User: The target is a DUF1311 domain-containing protein from Dyadobacter, and the binder is a nanobody. Residues are numbered sequentially along each chain.
Target sequence: MKKYLLASLIFLVSLNISFGQVNENSYAKAEKEINSVYQKILQEYATDKEFIKNLRSSQRLWIQFRDAEVKARYPDREPGYYSRVHSMCLANLKTELTNERIKTLRVWLAGIEEGNVCAGSVKRKH
Starting nanobody: QVQLQESGGGLVQAGGSLRLSCAASGSIIEVFNVGWYRQAPGKQRELVAHSNLFDDITYADSVKGRFTISRDNAKNTVYLQMNSLKPEDTAVYYCNADNSLFGTGSDEYWGQGTQVTVSS

In silico complex, binder last:
């Protein structure tokens, strides 16, 4: 009975630590991915100066928007207001918002089907 | 792979001016965070001037009003204009570039450095 109780406590603690680290690793991966995607677009489209200007402006505003969304969801509160897994909640939200932006940006890397009249600055897909 | 090469260092009297250049090759510097750092003998490397990829500029307090960072995209070059030089500005000056949106998880590049010596 004491042996199983101790094993259960160790399992629960290990599970919580594992979930926390996985979520922080997921956000770190999303940050690396959006940096990589953004830089690939800048390099591939470097000769389209008007697009590059507008993309830089869009990305700057998106960073401000993401930070504002996080603050709206988790506003500053008195110490002790949020649970001890609050950092996981922040990482989850940042990851979701960042993955949505990655999806939008990847359109420029993937391209749009030939004949699509809504392509705009996006390259043609082969 | 970006390569950075500083030039324009040298010996100058206090109160004088120098312009450092950092020529980039292998990529377009226009779309990078860029900065100048310096290291005096026996001291840690410190930030002097930084221009992020959105062109927000930051200076160390010790150089505000005297130093100016700028870019020339046509020449793929970053500059540091140094005016009203003081003996305490004596250091090796390094150019830095990175492609980080958030300050982490990015490629970072350093030049080899150029010596600036300010005599009293």
All structures and outcomes here are computed, not measured, so real experiments could show different binding effects. The first step is L101I, in CDR3. What does the old residue do?

Reply: The binder's Leu101 packs on the target's Ile34, Asn35 and Tyr38, and its backbone hydrogen-bonds to Asn35. With the replacement, the nanobody is expected to be a weaker binder, and the model no longer places it reliably on the target. Isoleucine is equally greasy but branches closer to the backbone, which may suit this spot less well. The starting design stays the current lead.

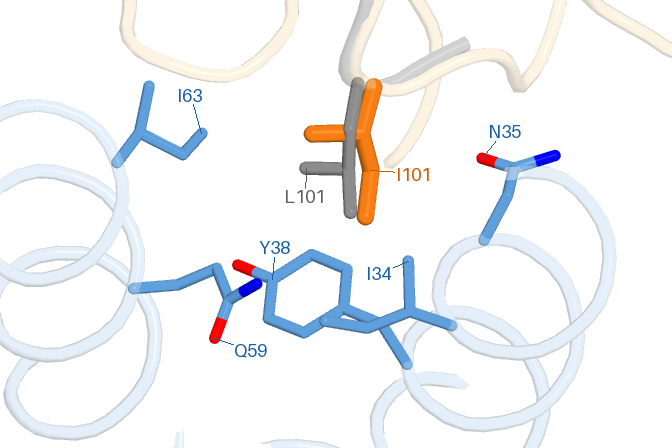
L101I in close-up, with the old side chain gray, the new one orange and the target's Ile34, Asn35, Tyr38, Gln59 and Ile63 blue. Each close-up shows one of several predicted models, with close polar atoms joined by dashes; the text follows the consensus of the predictions, so the two can differ.

User: The next step is L53D/L101Y/F102H, one replacement in CDR2 and two in CDR3. What is at stake?

Reply: Binder Leu53 packs on target Tyr38, and its backbone hydrogen-bonds to Arg56. Leu101 has the contacts just described, while Phe102 packs on Glu31, Ile63 and Arg66. The triple variant is expected to be a weaker binder, without a dependable pose. Aspartate and histidine are both more polar than the residues they replace, which may cost greasy contact, but the three effects can't be separated. The lead is unchanged.

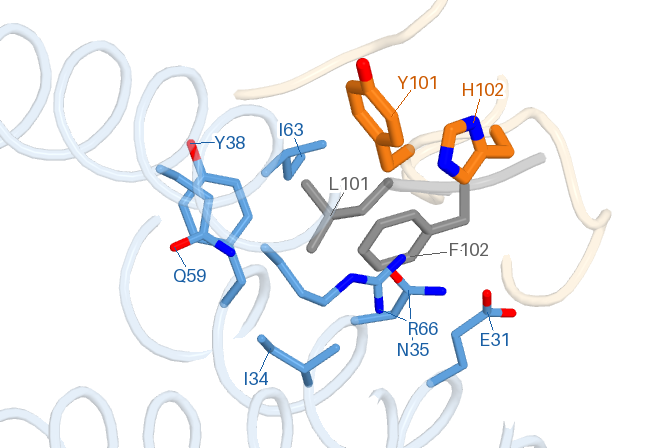
L101Y and F102H, laid onto the earlier design's pose, near target residues Glu31, Ile34, Asn35, Tyr38, Gln59, Ile63 and Arg66.

User: What about L53D/F54Y/D55Y, all in CDR2?

Reply: Besides Leu53, this touches binder Phe54, which packs on the target's Gln59, Arg60 and Ile63 and hydrogen-bonds to Arg60 through its backbone. It also removes Asp55, which forms a salt bridge with Arg56. The prediction is again a weaker binder, with no trustworthy placement. Tyrosine has no negative charge to offer Arg56, a likely part of the loss, though any of the three could be responsible. The starting design remains in front.

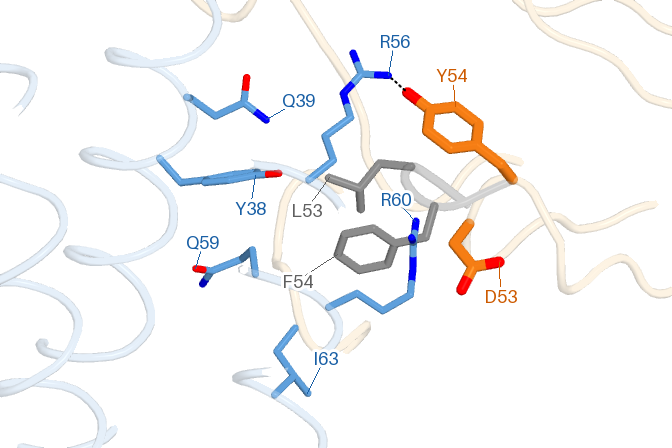
L53D and F54Y beside target residues Tyr38, Gln39, Arg56, Gln59, Arg60 and Ile63.

User: Now V31Q/L53F/F54E, which reaches into CDR1 as well.

Reply: Binder Val31 packs on target Leu42; Leu53 and Phe54 hold the positions described above. This combination, too, is expected to be a weaker binder, and its pose is uncertain. Two of the three replacements put polar side chains where greasy ones were packing, which may explain the drop, but no single one can be blamed. Nothing is carried forward.

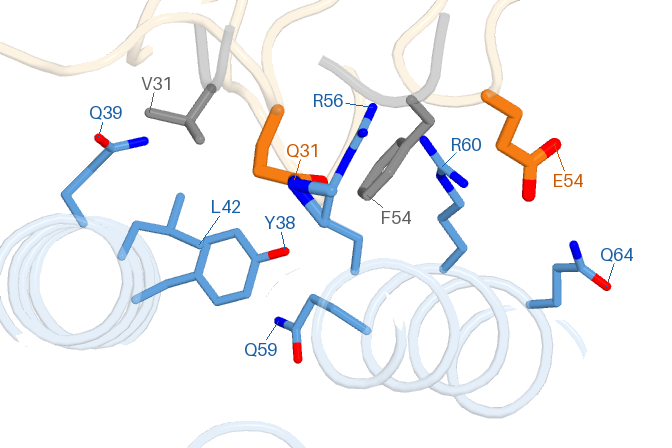
V31Q and F54E near target residues Tyr38, Gln39, Leu42, Arg56, Gln59, Arg60 and Gln64.

User: S100G is a single replacement in CDR3. Does Ser100 do much?

Reply: Very little: it only grazes the target's Asn35. The variant is expected to bind about as well as the current lead. Gly100 makes no lasting contact with the target, so a side chain that contributed little has probably been trimmed at little cost. The lead keeps its serine.

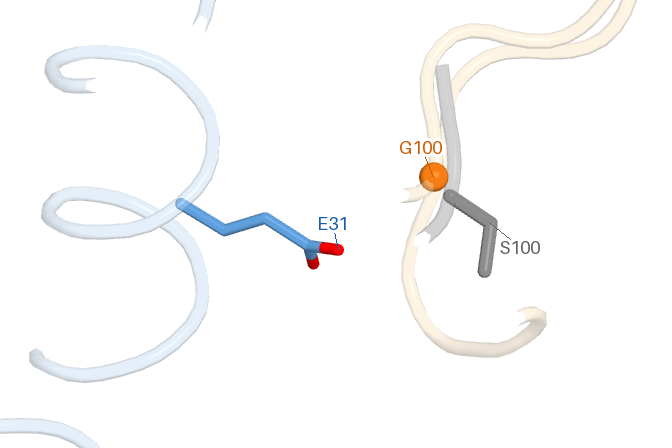
S100G, with the old binder laid onto the new pose, near target residue Glu31.

User: Next is F54K alone. Phe54 sits over Gln59, Arg60 and Ile63 of the target. How does lysine fare?

Reply: It is expected to be a much weaker binder, and the model loses confidence in where the nanobody sits. Lysine brings a positive charge close to the target's Arg60, also positive, and gives up the aromatic ring; repulsion is a plausible reason. Phe54 stays.

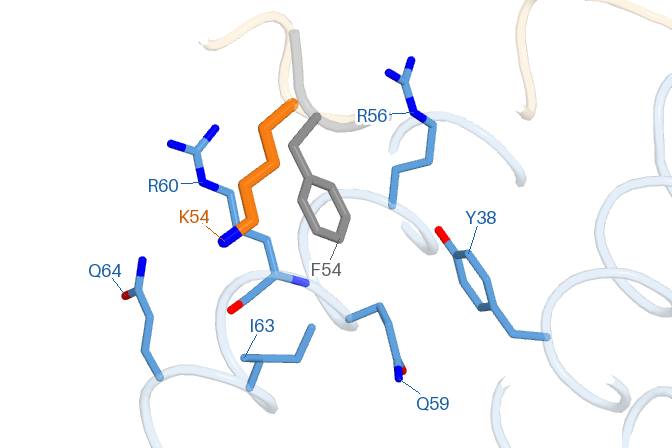
F54K, laid onto the earlier design's pose, near target residues Tyr38, Arg56, Gln59, Arg60, Ile63 and Gln64.

User: And S27L, in CDR1?

Reply: Binder Ser27 has only a marginal contact with target Gln43. Even so, the leucine variant is expected to be a weaker binder, with no settled pose. So slight a contact doesn't explain the loss; a greasy side chain beside a polar glutamine may be a poor match. Ser27 is retained.

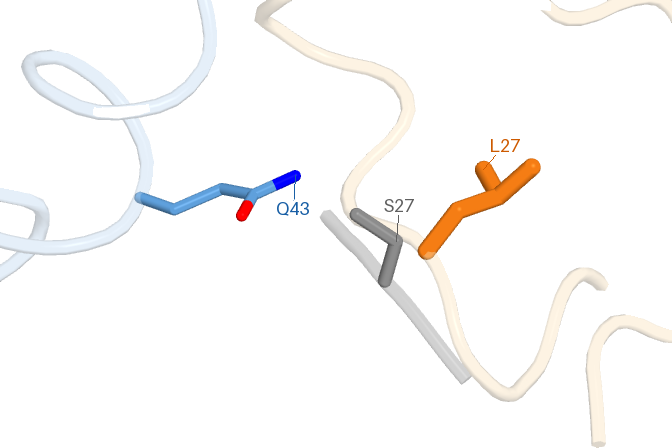
S27L, laid onto the earlier design's pose, near target residue Gln43.

User: The following step returns to CDR3 with N99L/L101M. Asn99 packs on target Gln39, and Leu101 on Ile34, Asn35 and Tyr38.

Reply: This pair is expected to be a stronger binder and becomes the current lead. Leu99 now packs on Asn35. Met101 keeps the contacts of Leu101, including the backbone hydrogen bond to Asn35, and adds Gln59 and Ile63. Binder Ile28, in CDR1, also gains packing on Gln39, Leu42 and Gln43. Methionine's long, flexible, greasy side chain may account for the wider reach at 101, but the gain belongs to the pair.

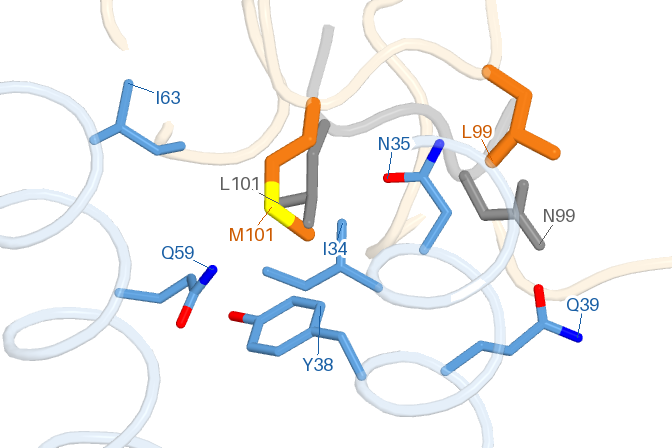
N99L and L101M near target residues Ile34, Asn35, Tyr38, Gln39, Gln59 and Ile63.

User: From that lead, the next step is I28M/D56Q/F102Q, one replacement in each CDR.

Reply: Binder Ile28 packs on target Gln39, Leu42 and Gln43; Asp56 forms a salt bridge with Arg60; Phe102 packs on Glu31, Trp62, Ile63 and Arg66. The result is expected to be a much weaker binder. Met28 keeps only Gln43, Gln56 has no steady contact, and Gln102 merely skims Glu31, Arg66 and Lys94. Losing a charge partner for Arg60 and an aromatic ring probably both hurt, in unknown shares. The lead stands.

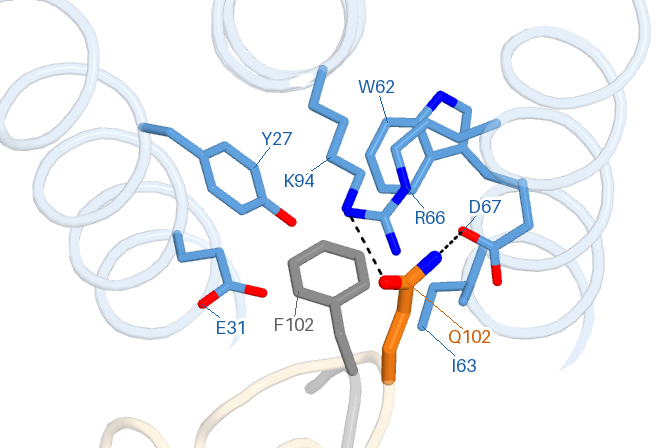
F102Q near target residues Tyr27, Glu31, Trp62, Ile63, Arg66, Asp67 and Lys94.

User: L53Q/F54Q makes two neighbors in CDR2 polar. What do they do in the current lead?

Reply: Leu53 hydrogen-bonds to target Arg56 through its backbone, and Phe54 packs on Gln59, Arg60 and Ile63. The variant is expected to bind about equally well, but in a shifted pose. Gln54 packs on Gln64, while Gln53 lies only loosely near Arg60 and Ile63. In CDR1, Ser27 packs on Gln43, Ile28 on Ala46, and the backbone of Ile29 bonds to Arg56. These new contacts may offset the lost ones. The lead isn't replaced.

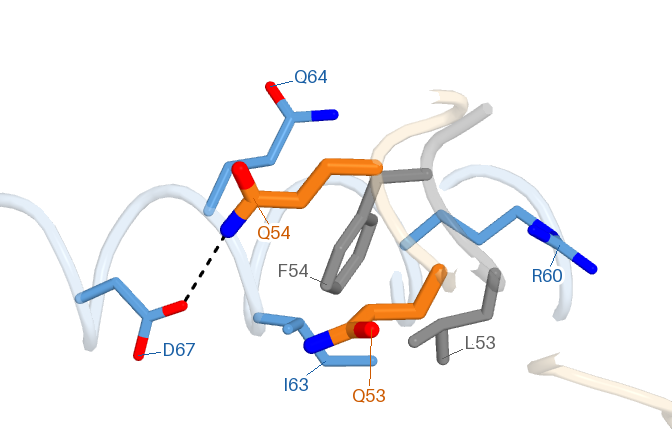
L53Q and F54Q, with the old binder laid onto the new pose, near target residues Arg60, Ile63, Gln64 and Asp67.

User: I28V/L53M/F102Y looks milder, since each new residue resembles the old one. Is it?

Reply: The old residues are Ile28 on target Gln39, Leu42 and Gln43; Leu53, bonded to Arg56 by its backbone; and Phe102 on Glu31, Trp62, Ile63 and Arg66. Despite the resemblance, this is expected to be a much weaker binder, with no reliable pose. Tyrosine adds a polar hydroxyl to the ring at 102, which may be unwelcome, but the trio can't be untangled. The lead holds.

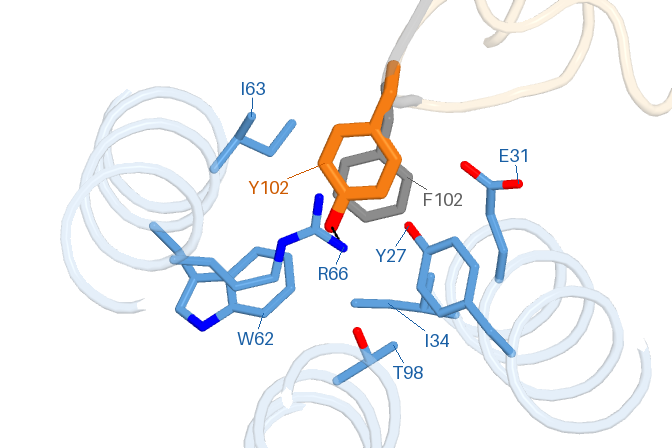
F102Y near target residues Tyr27, Glu31, Ile34, Trp62, Ile63, Arg66 and Thr98.

User: Then V31F/S100G/S106D, one replacement in CDR1 and two in CDR3. Val31 packs on target Tyr38 and Gln39, while Ser100 and Ser106 only brush Asn35 and Glu31.

Reply: Together they are expected to make a stronger binder, and all three join the current lead. Phe31 packs on Leu42 and Ala46, and its backbone hydrogen-bonds to Gln39. Asp106 forms a salt bridge with Lys32, a natural match of opposite charges. Gly100 still only brushes Asn35. The larger ring and the new charge pair are plausible contributors, but the step doesn't isolate either.

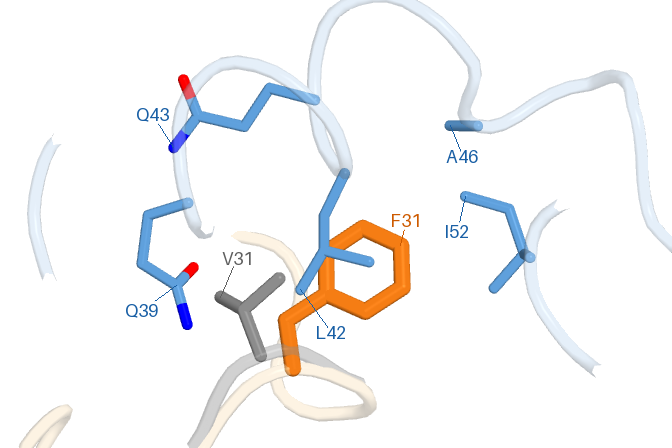
V31F, with the old binder laid onto the new pose, near target residues Gln39, Leu42, Gln43, Ala46 and Ile52.

User: F102V now tests position 102 by itself. Phe102 packs on Glu31, Ile34, Trp62, Ile63 and Arg66 of the target.

Reply: Valine is expected to make a weaker binder. Val102 still packs on Glu31 and Ile63, and its backbone bonds to Asn35, but the packing on Ile34, Trp62 and Arg66 is gone. Its smaller side chain probably covers too little of the surface. Phe102 remains.

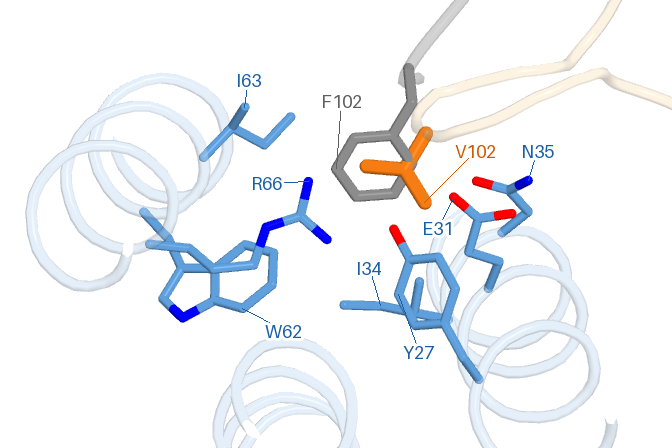
F102V near target residues Tyr27, Glu31, Ile34, Asn35, Trp62, Ile63 and Arg66.

User: Next comes G105P in CDR3. Does Gly105 touch the target?

Reply: Not steadily in the current lead, although in the starting design its backbone hydrogen-bonds to Asn35. The proline variant is expected to be a much stronger binder and takes over as the lead. Pro105 makes no steady contact either. Elsewhere, Ile28 packs on and backbone-bonds to Gln43, and Phe32 packs on Gln39, while Met101 loses its packing on Asn35. These changes don't fully explain so large a gain; proline's stiff backbone may help hold the loop in shape.

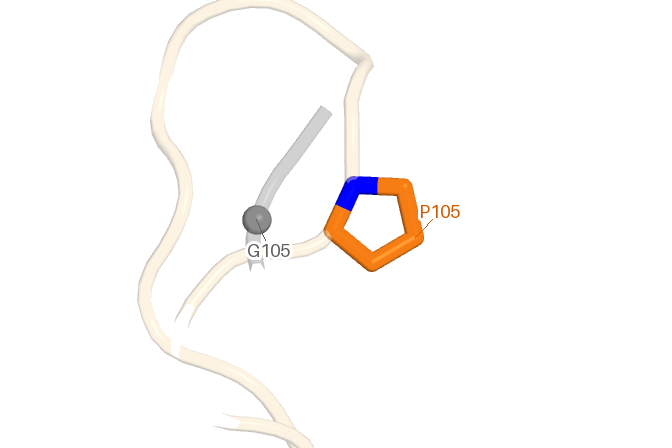
G105P, with no target residue close enough to be drawn.

User: With proline in place, what about M101N/D107W?

Reply: Binder Met101 packs on target Ile34, Tyr38, Gln59 and Ile63, with a backbone hydrogen bond to Asn35; Asp107 is only loosely near Lys32. The double variant is expected to be a much weaker binder, and its placement is unreliable. Asparagine is shorter and more polar than methionine, a likely handicap among those contacts, though the tryptophan may also contribute. Neither replacement is kept.

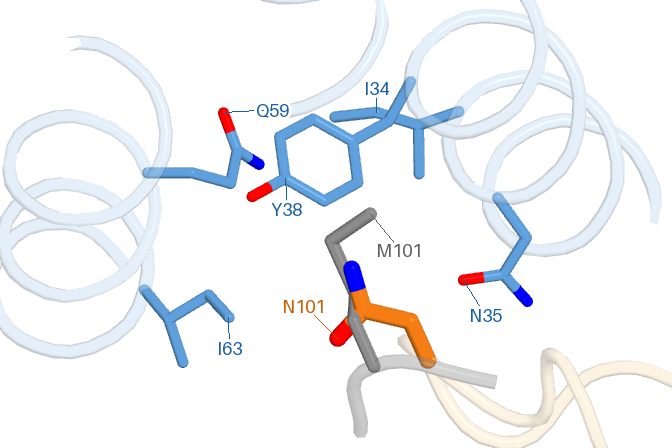
M101N, laid onto the earlier design's pose, near target residues Ile34, Asn35, Tyr38, Gln59 and Ile63.

User: F102M puts a long, greasy side chain where Phe102 packs on Glu31, Ile34, Trp62, Ile63 and Arg66. Is that enough?

Reply: No, it is expected to be a weaker binder. Met102 packs on the same five target residues, so its own contacts don't explain the loss. Ile28 loses its contacts with Gln43, and Phe32 its packing on Gln39, while Phe54 gains packing on Arg56. Methionine lacks an aromatic ring, which may matter here. The lead keeps phenylalanine.

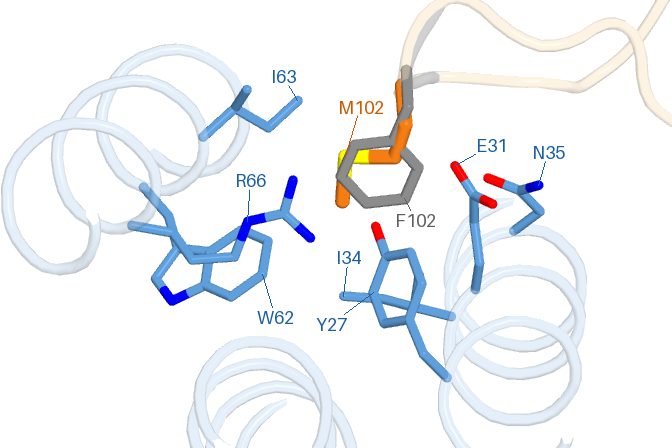
F102M near target residues Tyr27, Glu31, Ile34, Asn35, Trp62, Ile63 and Arg66.

User: And F31S/F54Q/D56W?

Reply: Binder Phe31 packs on target Leu42, Ala46 and Ile52 and backbone-bonds to Gln39. Phe54 packs on Gln59, Arg60 and Ile63, with a backbone bond to Arg60, and Asp56 forms a salt bridge with that same arginine. Replacing all three is expected to give a much weaker binder, with no credible pose. Two aromatic rings and a negative charge disappear together, so the loss is unsurprising but can't be divided among them.

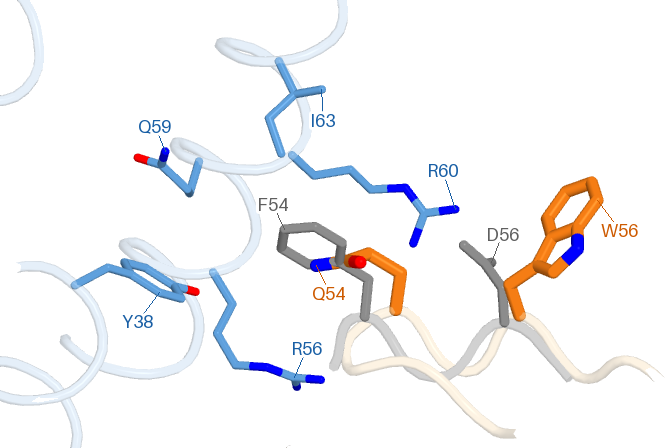
F54Q and D56W, laid onto the earlier design's pose, near target residues Tyr38, Arg56, Gln59, Arg60 and Ile63.

User: Which design is best overall, and what does this target want from a binder?

Reply: The best is the G105P design, which carries V31F/N99L/S100G/L101M/G105P/S106D relative to the start and is expected to be a much stronger binder than the starting nanobody.
Best nanobody: QVQLQESGGGLVQAGGSLRLSCAASGSIIEFFNVGWYRQAPGKQRELVAHSNLFDDITYADSVKGRFTISRDNAKNTVYLQMNSLKPEDTAVYYCNADLGMFGTPDDEYWGQGTQVTVSS

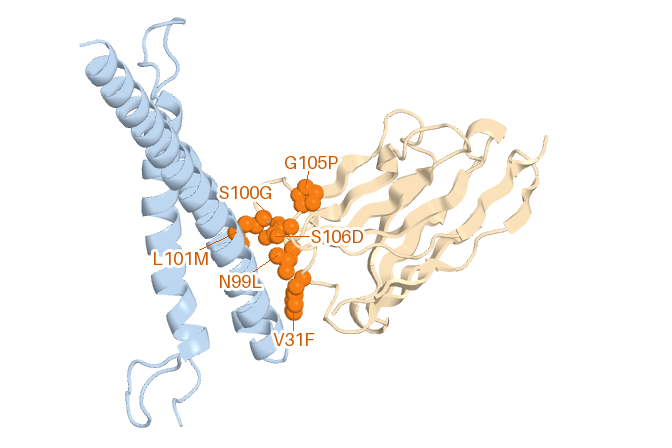
The whole final complex, with the target pale blue, the binder pale orange and the side chains that differ from the start as orange spheres.

The predictions favor greasy side chains set among well-placed negative charges. Position 102 gives the clearest lesson: keep phenylalanine against Glu31, Ile34, Trp62, Ile63 and Arg66, since valine and methionine each look weaker on their own. At 101, a long, flexible, greasy residue is favored; isoleucine alone looks worse, and methionine does well alongside Leu99. Phe31 fits the patch around Leu42, Ala46 and Ile52, though its benefit is seen only in combination.

The target's Arg56, Arg60 and Lys32 pair with the binder's Asp55, Asp56 and Asp106. Keeping those acids is sensible, although none has been tested alone. At 54, phenylalanine is the safe choice and lysine the one to avoid; glutamine is tolerated in one pairing, where the pose shifts. Position 53 is less clear, because it changes only in combinations.

Residues that barely touch the target can still matter. Pro105 is strongly favored without steady contact, and Ser27 is better left alone than made leucine, whereas trimming Ser100 to glycine costs little. Above all, the predictions caution against placing polar side chains in the greasy core around 101 and 102, or positive charge beside Arg60.